Editing a nanobody against a putative nisin-resistance protein

The target, a putative nisin-resistance protein from Lactobacillales: MHKKIYKSVIVDLRGNTGGDMAPMILGLSAILPDGKLFSYVDRNNDLEPVTLKSGELNSNISTIKISDNKKIKKVPIAILIDSNTGSSGELTALCFKGIPNVKFFGSDSTGYTSANQTVYLYDGSTLQITSAFVKDRTNKIYKNVPINPDVQTNNSKSSAIEWIKSQLK

The starting binder, a nanobody: QVQLAESGGGLVQPGGSLRLSCSASGGVTFKRFAGWYRQAPGKQRELVASIYNLGGVKTNYADSVKGRFTISRDNVEKRVYLEMNNLKPEDTAVYYCNAVGIVFNYWGQGTQVTVSS

Co-folded model of the target and the binder:
């Protein structure tokens, strides 16, 4: 595929109730900065980061590699969310928090911002090792709370287009 | 990149002993749970020994290795060990180190243990 010139991007996460996190995030790798996207955080404030580098996430998360991993130029990026944006859809949205050219539009997300880890012992019994919440790059911790949009609106796409026009002049 | 590295495997005669070691890097620790798994040809990977915290330090062993294998860890040096005594041909397998993080599981590349005369 030949390289495209983008003047703006709309990332529509309305109705995205989750799924496989790695394909969602990696599909957006051209507009996400390399480095730490967010971290899981436990009750002791220990961190387990999710990182993006050269079209790959941490190897323990995914073996998928995006062969065309070139970043596009900084452009306005609008993120659309609603009450059905949940789970890995929320994690995908959180990857964009704290990026200067990004703005969130719509309504509060679902608030499924936690995770658990369970281990099966030899006898088949289970051990719940940890519960975790999510910490974005601005150091805000989401403890089963929704992502709040920057612009609360029932018309998120139209509002995002208006904002994009104002940024492009 | 591999964040867990096993060592100490090899060829040993029945009745012999080996000590496996696993080191962690890149922020990975053994403080929540560390396990040794093994996989023999044609078989599924099985947990043989684990060490974890549940109201204190706990260990758990598969019946087939109980009394012969001992798991231990050093949280400061970020290492976990498996001392294997009185080895039997049935212990022949690739041994994998496992650490459980907050959300993710971490695995080493494995080290071969062969018990054969």
């Amino acid at each position: 595929m030949h390289k495209k010139i983008y003047k703006s991007v709309i990332v529509d996460l309305r109705g995205n109730t989750g799924g496989d996190m790695a394909p969602m995030i990696l599909g957006l790798s051209a507009i996400l900065p390399d480095g730490k996207l967010f971290s899981y955080v436990d009750r002791n404030n220990d961190l387990e980061p999710v990182t993006l580098k050269s079209g790959e996430l941490n190897s323990n998360i995914s073996t998928i590699k995006i062969s065309d991993n070139k970043k596009i130029k900084k452009v306005p990026i609008a993120i659309l969310i609603d009450s059905n944006t949940g789970s890995s859809g929320e994690l995908t949205a959180l990857c964009f928090k704290g990026i200067p050219n990004v703005k969130f539009f719509g309504s509060d997300s679902t608030g499924y911002t936690s995770a658990n880890q369970t281990v099966y012992l030899y006898d088949g019994s289970t051990l719940q090792i940890t519960s975790a919440f999510v910490k974005d790059r601005t150091n805000k911790i989401y403890k089963n709370v929704p992502i709040n949009p920057d612009v609360q609106t029932n018309n998120s796409k139209s509002s995002a287009i208006e904002w994009i026009k104002s940024q492009l002049k | 990149q591999v964040q867990l590295a096993e060592s100490g495997g090899g060829l040993v005669q029945p009745g012999g002993s080996l000590r496996l070691s696993c080191s962690a890097s890149g922020g990975v620790t053994f403080k929540r749970f560390a396990g040794w798994y093994r996989q023999a040809p044609g078989k599924q990977r099985e947990l043989v020994a684990s060490i974890y915290n549940l109201g204190g330090v706990k260990t758990n062993y598969a019946d087939s290795v109980k009394g012969r294998f001992t798991i231990s860890r050093d949280n400061v040096e970020k290492r976990v060990y498996l001392e294997m005594n009185n080895l039997k041909p049935e212990d022949t397998a690739v041994y994998y180190c496992n650490a459980v993080g907050i959300v993710f599981n971490y695995w080493g590349q494995g080290t071969q243990v062969t018990v054969s005369s």

The site consists mostly of strands. One part is acidic, with the target's D42, D46 and E48 near its Y40, while another presents the hydrophobic V119, L121, L127 and I129. The binder's CDR3 loop lies along the strand containing E48, with CDR1, CDR2 and some framework residues making further contacts. Residues are numbered sequentially along each chain, not by an antibody scheme.

All structures and binding effects here are computed; none has been measured. Each round edits the incumbent, the best binder so far.

Round 1. V100G removes a CDR3 side chain that rests against the target's Q117, V119 and I129. For this variant, the interface is predicted to bind about the same, and the incumbent stays. The glycine only grazes target Y120. The binder shifts, and its F33 trades target V119 and I129 for Y120 and G124, so the rearrangement may compensate for the missing valine.

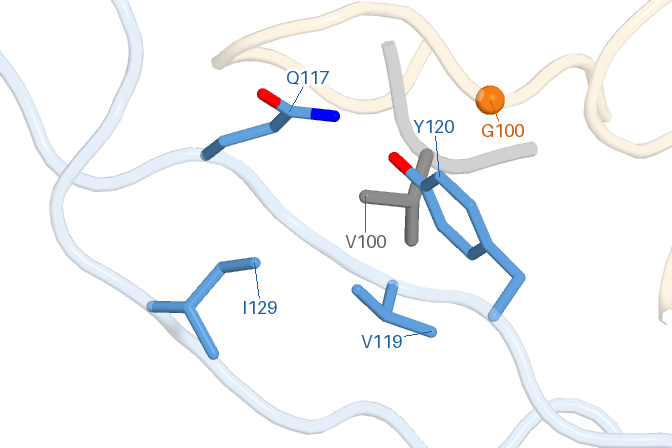
V100G near target Q117, V119, Y120 and I129, with the old side chain in gray, the new in orange and target residues in blue. Each close-up shows one of several predicted models, with close polar atoms joined by dashes; the text goes by what most predictions agree on, which may be fewer bonds.

Round 2. S50D/I102L/F104P/Y106R changes a CDR2 serine that skims target L121 and three CDR3 residues that hydrogen-bond to target E48. With these edits, the predicted hold on the target loosens greatly, and they are dropped. No reliable placement emerges. Proline lacks the backbone NH used in strand pairing, which makes F104P a suspect, though the effects cannot be separated.

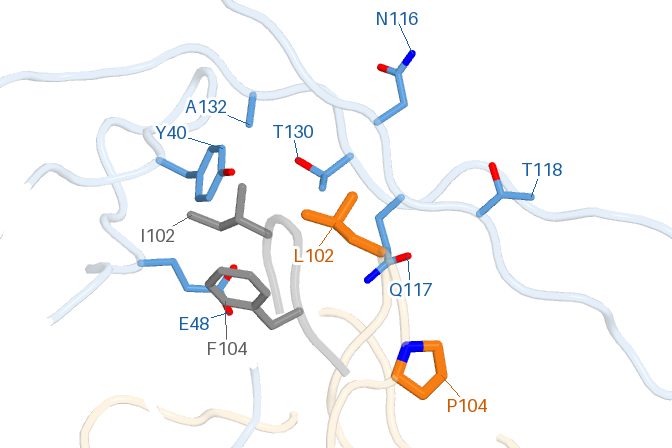
I102L and F104P laid onto the incumbent's pose, near target Y40, E48, Q117 and T130.

Round 3. R32V/V100Y/V103Y/Y106T replaces CDR1's salt-bridge partner for target D42 and D46, the valines beside target V119 and Y40, and a tyrosine bonded to target E48. The sequence containing these edits is predicted to bind far more loosely and is discarded. Its position on the target is uncertain. Lost charge pairing and crowding by the new rings are both plausible causes.

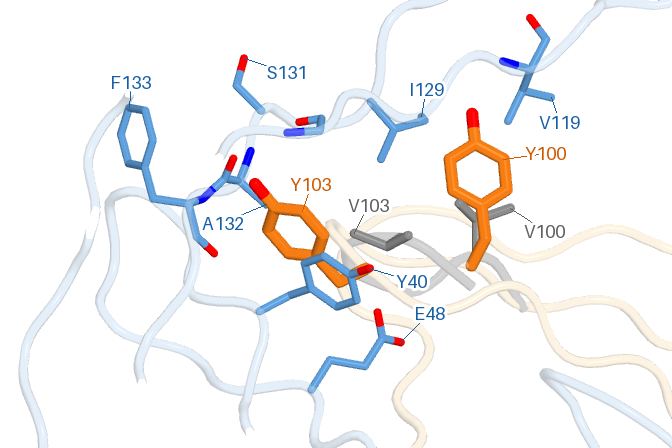
V103Y and V100Y laid onto the incumbent's pose, near target Y40, A115, V119 and I129.

Round 4. I102E changes a CDR3 residue nestled among the target's D42, D46, L47, E48 and T130. For this variant, the modelled interface binds far worse, so isoleucine stays. There is no dependable structure to inspect, but a carboxylate placed among acidic residues would probably be repelled, while also giving up hydrophobic contact.

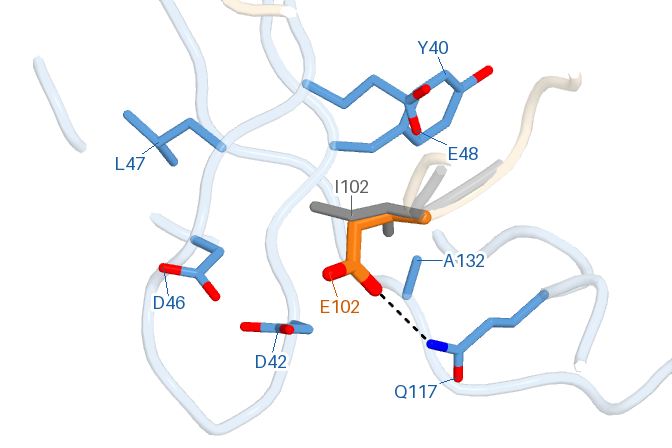
I102E with target Y40, D42, D46, L47 and E48.

Round 5. F104N replaces the CDR3 ring that lies against the target's Y40, E48, V50, N60 and I61. With F104N, the computed hold loosens sharply, and the edit is dropped. The binder finds no clear docking position. A small polar amide probably cannot cover the surface that the aromatic ring does.

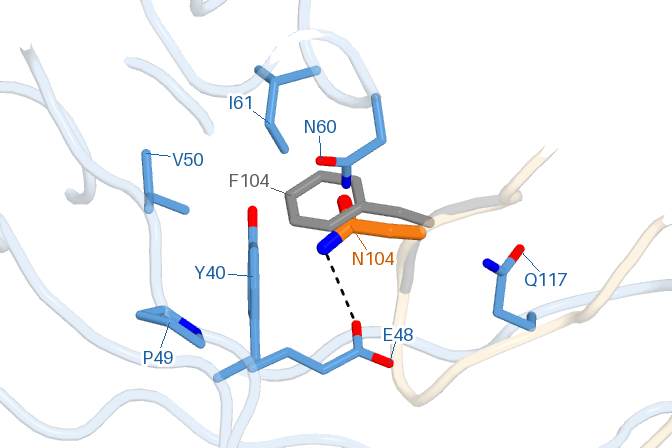
F104N with target Y40, E48, V50, N60 and I61.

Round 6. F33L changes a CDR1 ring touching target V119 and I129. The sequence containing F33L is predicted to bind more tightly and becomes the incumbent. Leucine keeps V119 but leaves I129. Elsewhere, binder G101 gains a backbone hydrogen bond to target Q117 and binder N60 meets target Y122, while a few other contacts lapse. The benefit may come from a small reseating, since leucine's own contacts do not explain it.

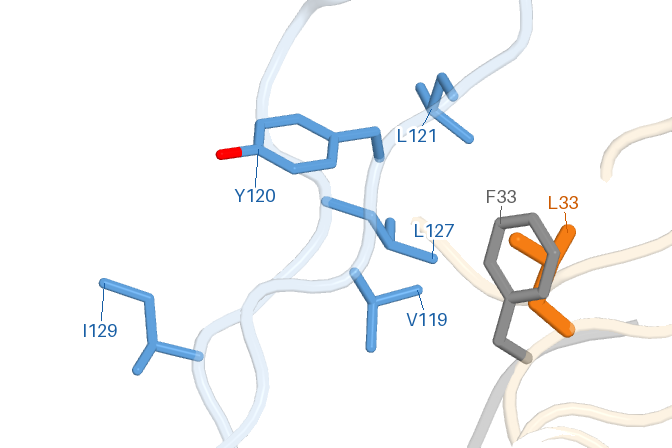
F33L with target V119, L121, L127 and I129.

Round 7. L54Y/V100S/V103A/F104T alters a CDR2 contact with target L127 and CDR3 contacts with target V119, A115, Y40 and I61. For this variant, the interface is expected to bind far worse, and the incumbent stands. No trustworthy complex results. Stripping hydrophobic bulk from CDR3 is a likely cause, and the loss of the ring at 104 echoes round 5.

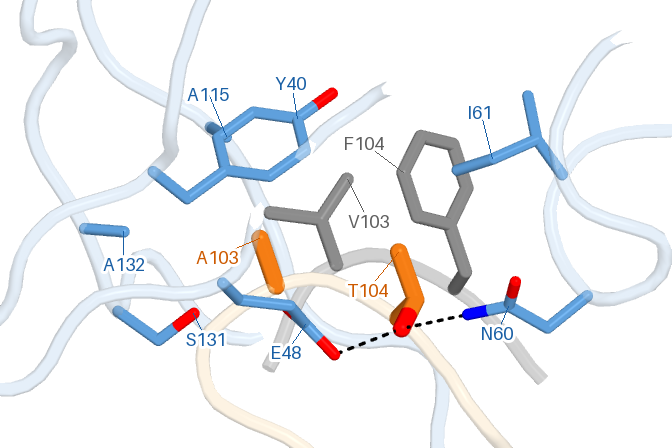
F104T and V103A with target Y40, E48, I61 and A115.

Round 8. G101R adds a long, positive side chain where CDR3's backbone bonds to target Q117. With G101R, the predicted hold loosens, and glycine stays. Arginine lies against target E48 and bonds to the backbone of target L47, but the binder shifts. Its K31 loses the salt bridge to target D46, and its Q1 lets go of target S59. In this sequence, those losses seem to outweigh the new contacts.

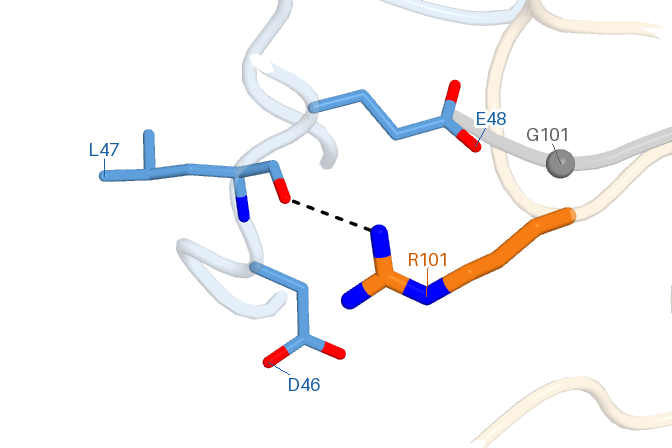
G101R with target D46, L47 and E48, the old binder laid onto the new pose.

Round 9. L33P/Y52D/G101A/Y106F edits residues that meet, in order, the target's V119, its L121 and L127, its Q117, and its E48 and N60. The sequence containing them is predicted to bind much more loosely and is set aside. Its placement is unresolved. Proline could distort CDR1, aspartate is ill suited to a pair of leucines, and phenylalanine has no hydroxyl to offer E48; any of these may contribute.

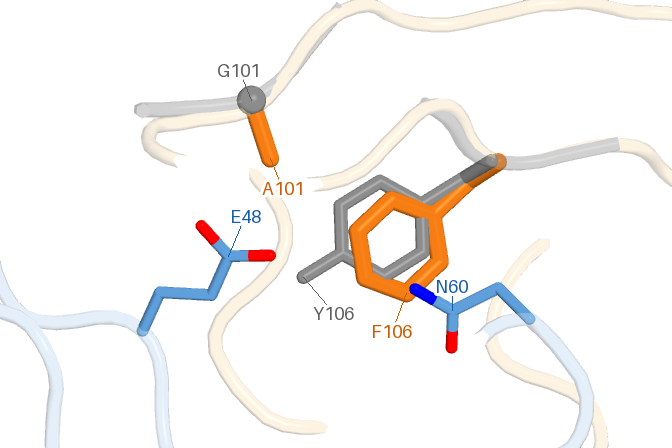
Y106F and G101A with target E48 and N60.

Round 10. V103I/F104Y enlarges neighbouring CDR3 residues, the first touching target Y40 and A115 and the second covering target Y40, E48, V50, N60 and I61. For this variant, the interface is predicted to bind better, and both edits are carried forward. I103 additionally reaches target N116 and A132. Y104 gives up target V50 and N60 but adds a hydrogen bond to Y40. Both keep their backbone bonds to E48, so these modest extensions appear to fill the site while preserving the loop's alignment. Their separate shares are unknown.

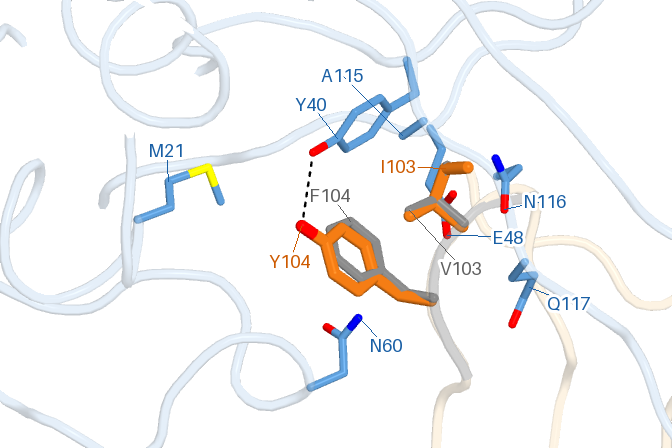
F104Y and V103I with target Y40, E48, A115 and N116.

Round 11. K31R/S50T/Y52D/I102M changes the lysine paired with target D46, a serine grazing target Y122, the tyrosine on target L121 and L127, and the isoleucine in the acidic patch. With these edits, the modelled hold loosens greatly, and none is kept. R31 retains the salt bridge, T50 remains peripheral, and M102 extends to target Y40, V41 and A132. However, D52 makes no lasting contact, and binder R32 loses target D46. Uncovering the leucines is a plausible cost that methionine's wider reach does not repay.

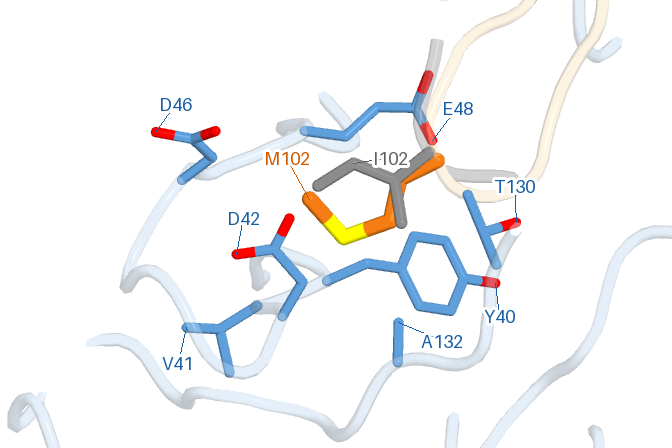
I102M with target Y40, V41, D42, D46, E48 and A132.

Round 12. Y52F/L54V/G101N/N105L alters the CDR2 residues on target L121 and L127, the glycine bonded to target Q117, and a CDR3 asparagine that brushes target N60 and Q117. The sequence containing them is computed to bind far more loosely, so the incumbent remains. F52 holds only L121, while V54 keeps L127. N101 exchanges the Q117 bond for contact with target E48, and L105 forms a backbone bond to target N60. Binder Q1 also loses contacts. These scattered changes do not clearly account for so large a drop.

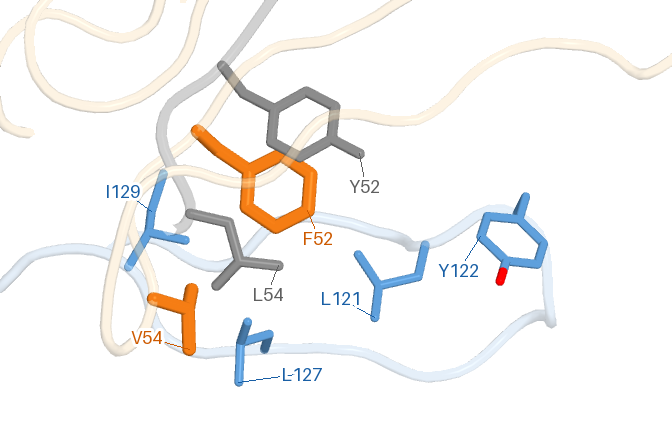
Y52F and L54V with target L121, Y122, L127 and I129.

Round 13. R32K/L33Y/V100I/G101R changes the arginine paired with target D46, the leucine and valine on target V119, and the glycine bonded to target Q117. For this variant, the interface is predicted to bind better, making it the incumbent. K32 bridges to both D42 and D46 and touches T130 on the target. Y33 spans V119 and I129, I100 meets Q117, and R101 again contacts target L47 and E48. The framework gains contacts with target L121 and Y122, although Q1 loses some of its own. G101R was unfavorable alone, so its new neighbours may accommodate it or simply outweigh its cost.

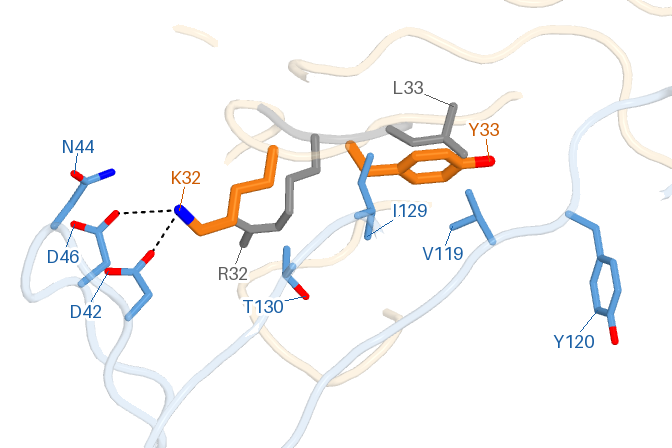
R32K and L33Y with target D42, D46, V119, I129 and T130.

Round 14. R101P replaces the arginine that rests on target E48 and bonds to the backbone of target L47. With R101P, the predicted hold loosens, and arginine stays. Proline scarcely reaches E48. Binder K31 and K32 both lose their salt bridges to target D46, and binder I102 loses its backbone bond to E48. The rigid proline ring probably disturbs how the adjoining residues meet this strand.

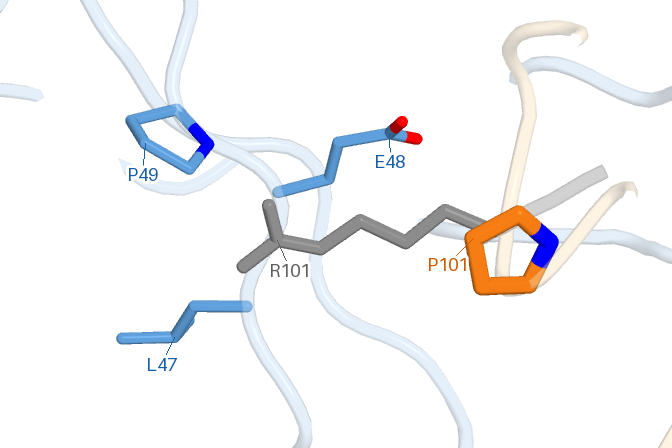
R101P with target L47, E48 and P49.

Round 15. K32R/I103A edits the lysine paired with target D42 and D46 and the isoleucine set among target Y40, A115, N116 and A132. The sequence containing both is predicted to bind far more loosely and is not kept. R32 pairs with D42 and touches I129 but misses D46, which binder K31 also loses. Of that cluster of side-chain contacts at 103, alanine keeps only Y40, and binder Y104 loses its hydrogen bond to that residue. An underfilled pocket and weaker charge pairing probably both contribute.

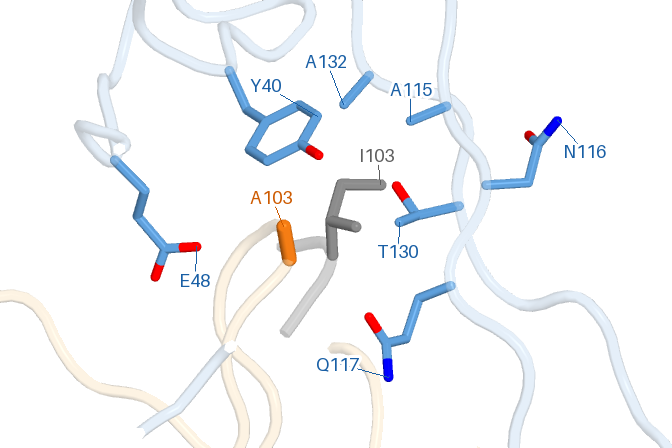
I103A with target Y40, A115, N116 and A132.

The best design overall comes from round 13 and carries R32K/F33Y/V100I/G101R/V103I/F104Y relative to the start. It is predicted to bind far better than the starting nanobody, and its interface is modelled with confidence.

Its sequence: QVQLAESGGGLVQPGGSLRLSCSASGGVTFKKYAGWYRQAPGKQRELVASIYNLGGVKTNYADSVKGRFTISRDNVEKRVYLEMNNLKPEDTAVYYCNAIRIIYNYWGQGTQVTVSS

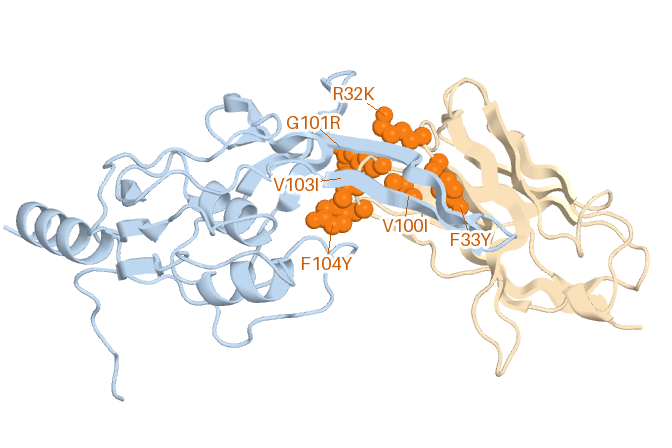
The final complex, with the target in pale blue, the binder in pale orange and the side chains that differ from the start as orange spheres.

For this target, the predictions favor an interface carried by binder residues 102 to 104, with backbone bonds to target E48. They favor isoleucine at 102, a branched hydrophobic side chain at 103 that reaches target A115 and A132, and an aromatic ring at 104 against target Y40. Beside this core, the best design uses lysines at 31 and 32 for target D42 and D46, and Y106 for target E48. Its Y33, Y52 and L54 cover the target's V119, L121, L127 and I129, while the framework rests on target Y122.

Position 100 appears tolerant, whereas the choices at 33 and 101 seem to depend on their neighbours. The clearest things to avoid are an acid at 102, a small polar residue at 104 and proline at 101. Aspartate at 52 and alanine at 103 also look unfavorable, though they appear only alongside other edits.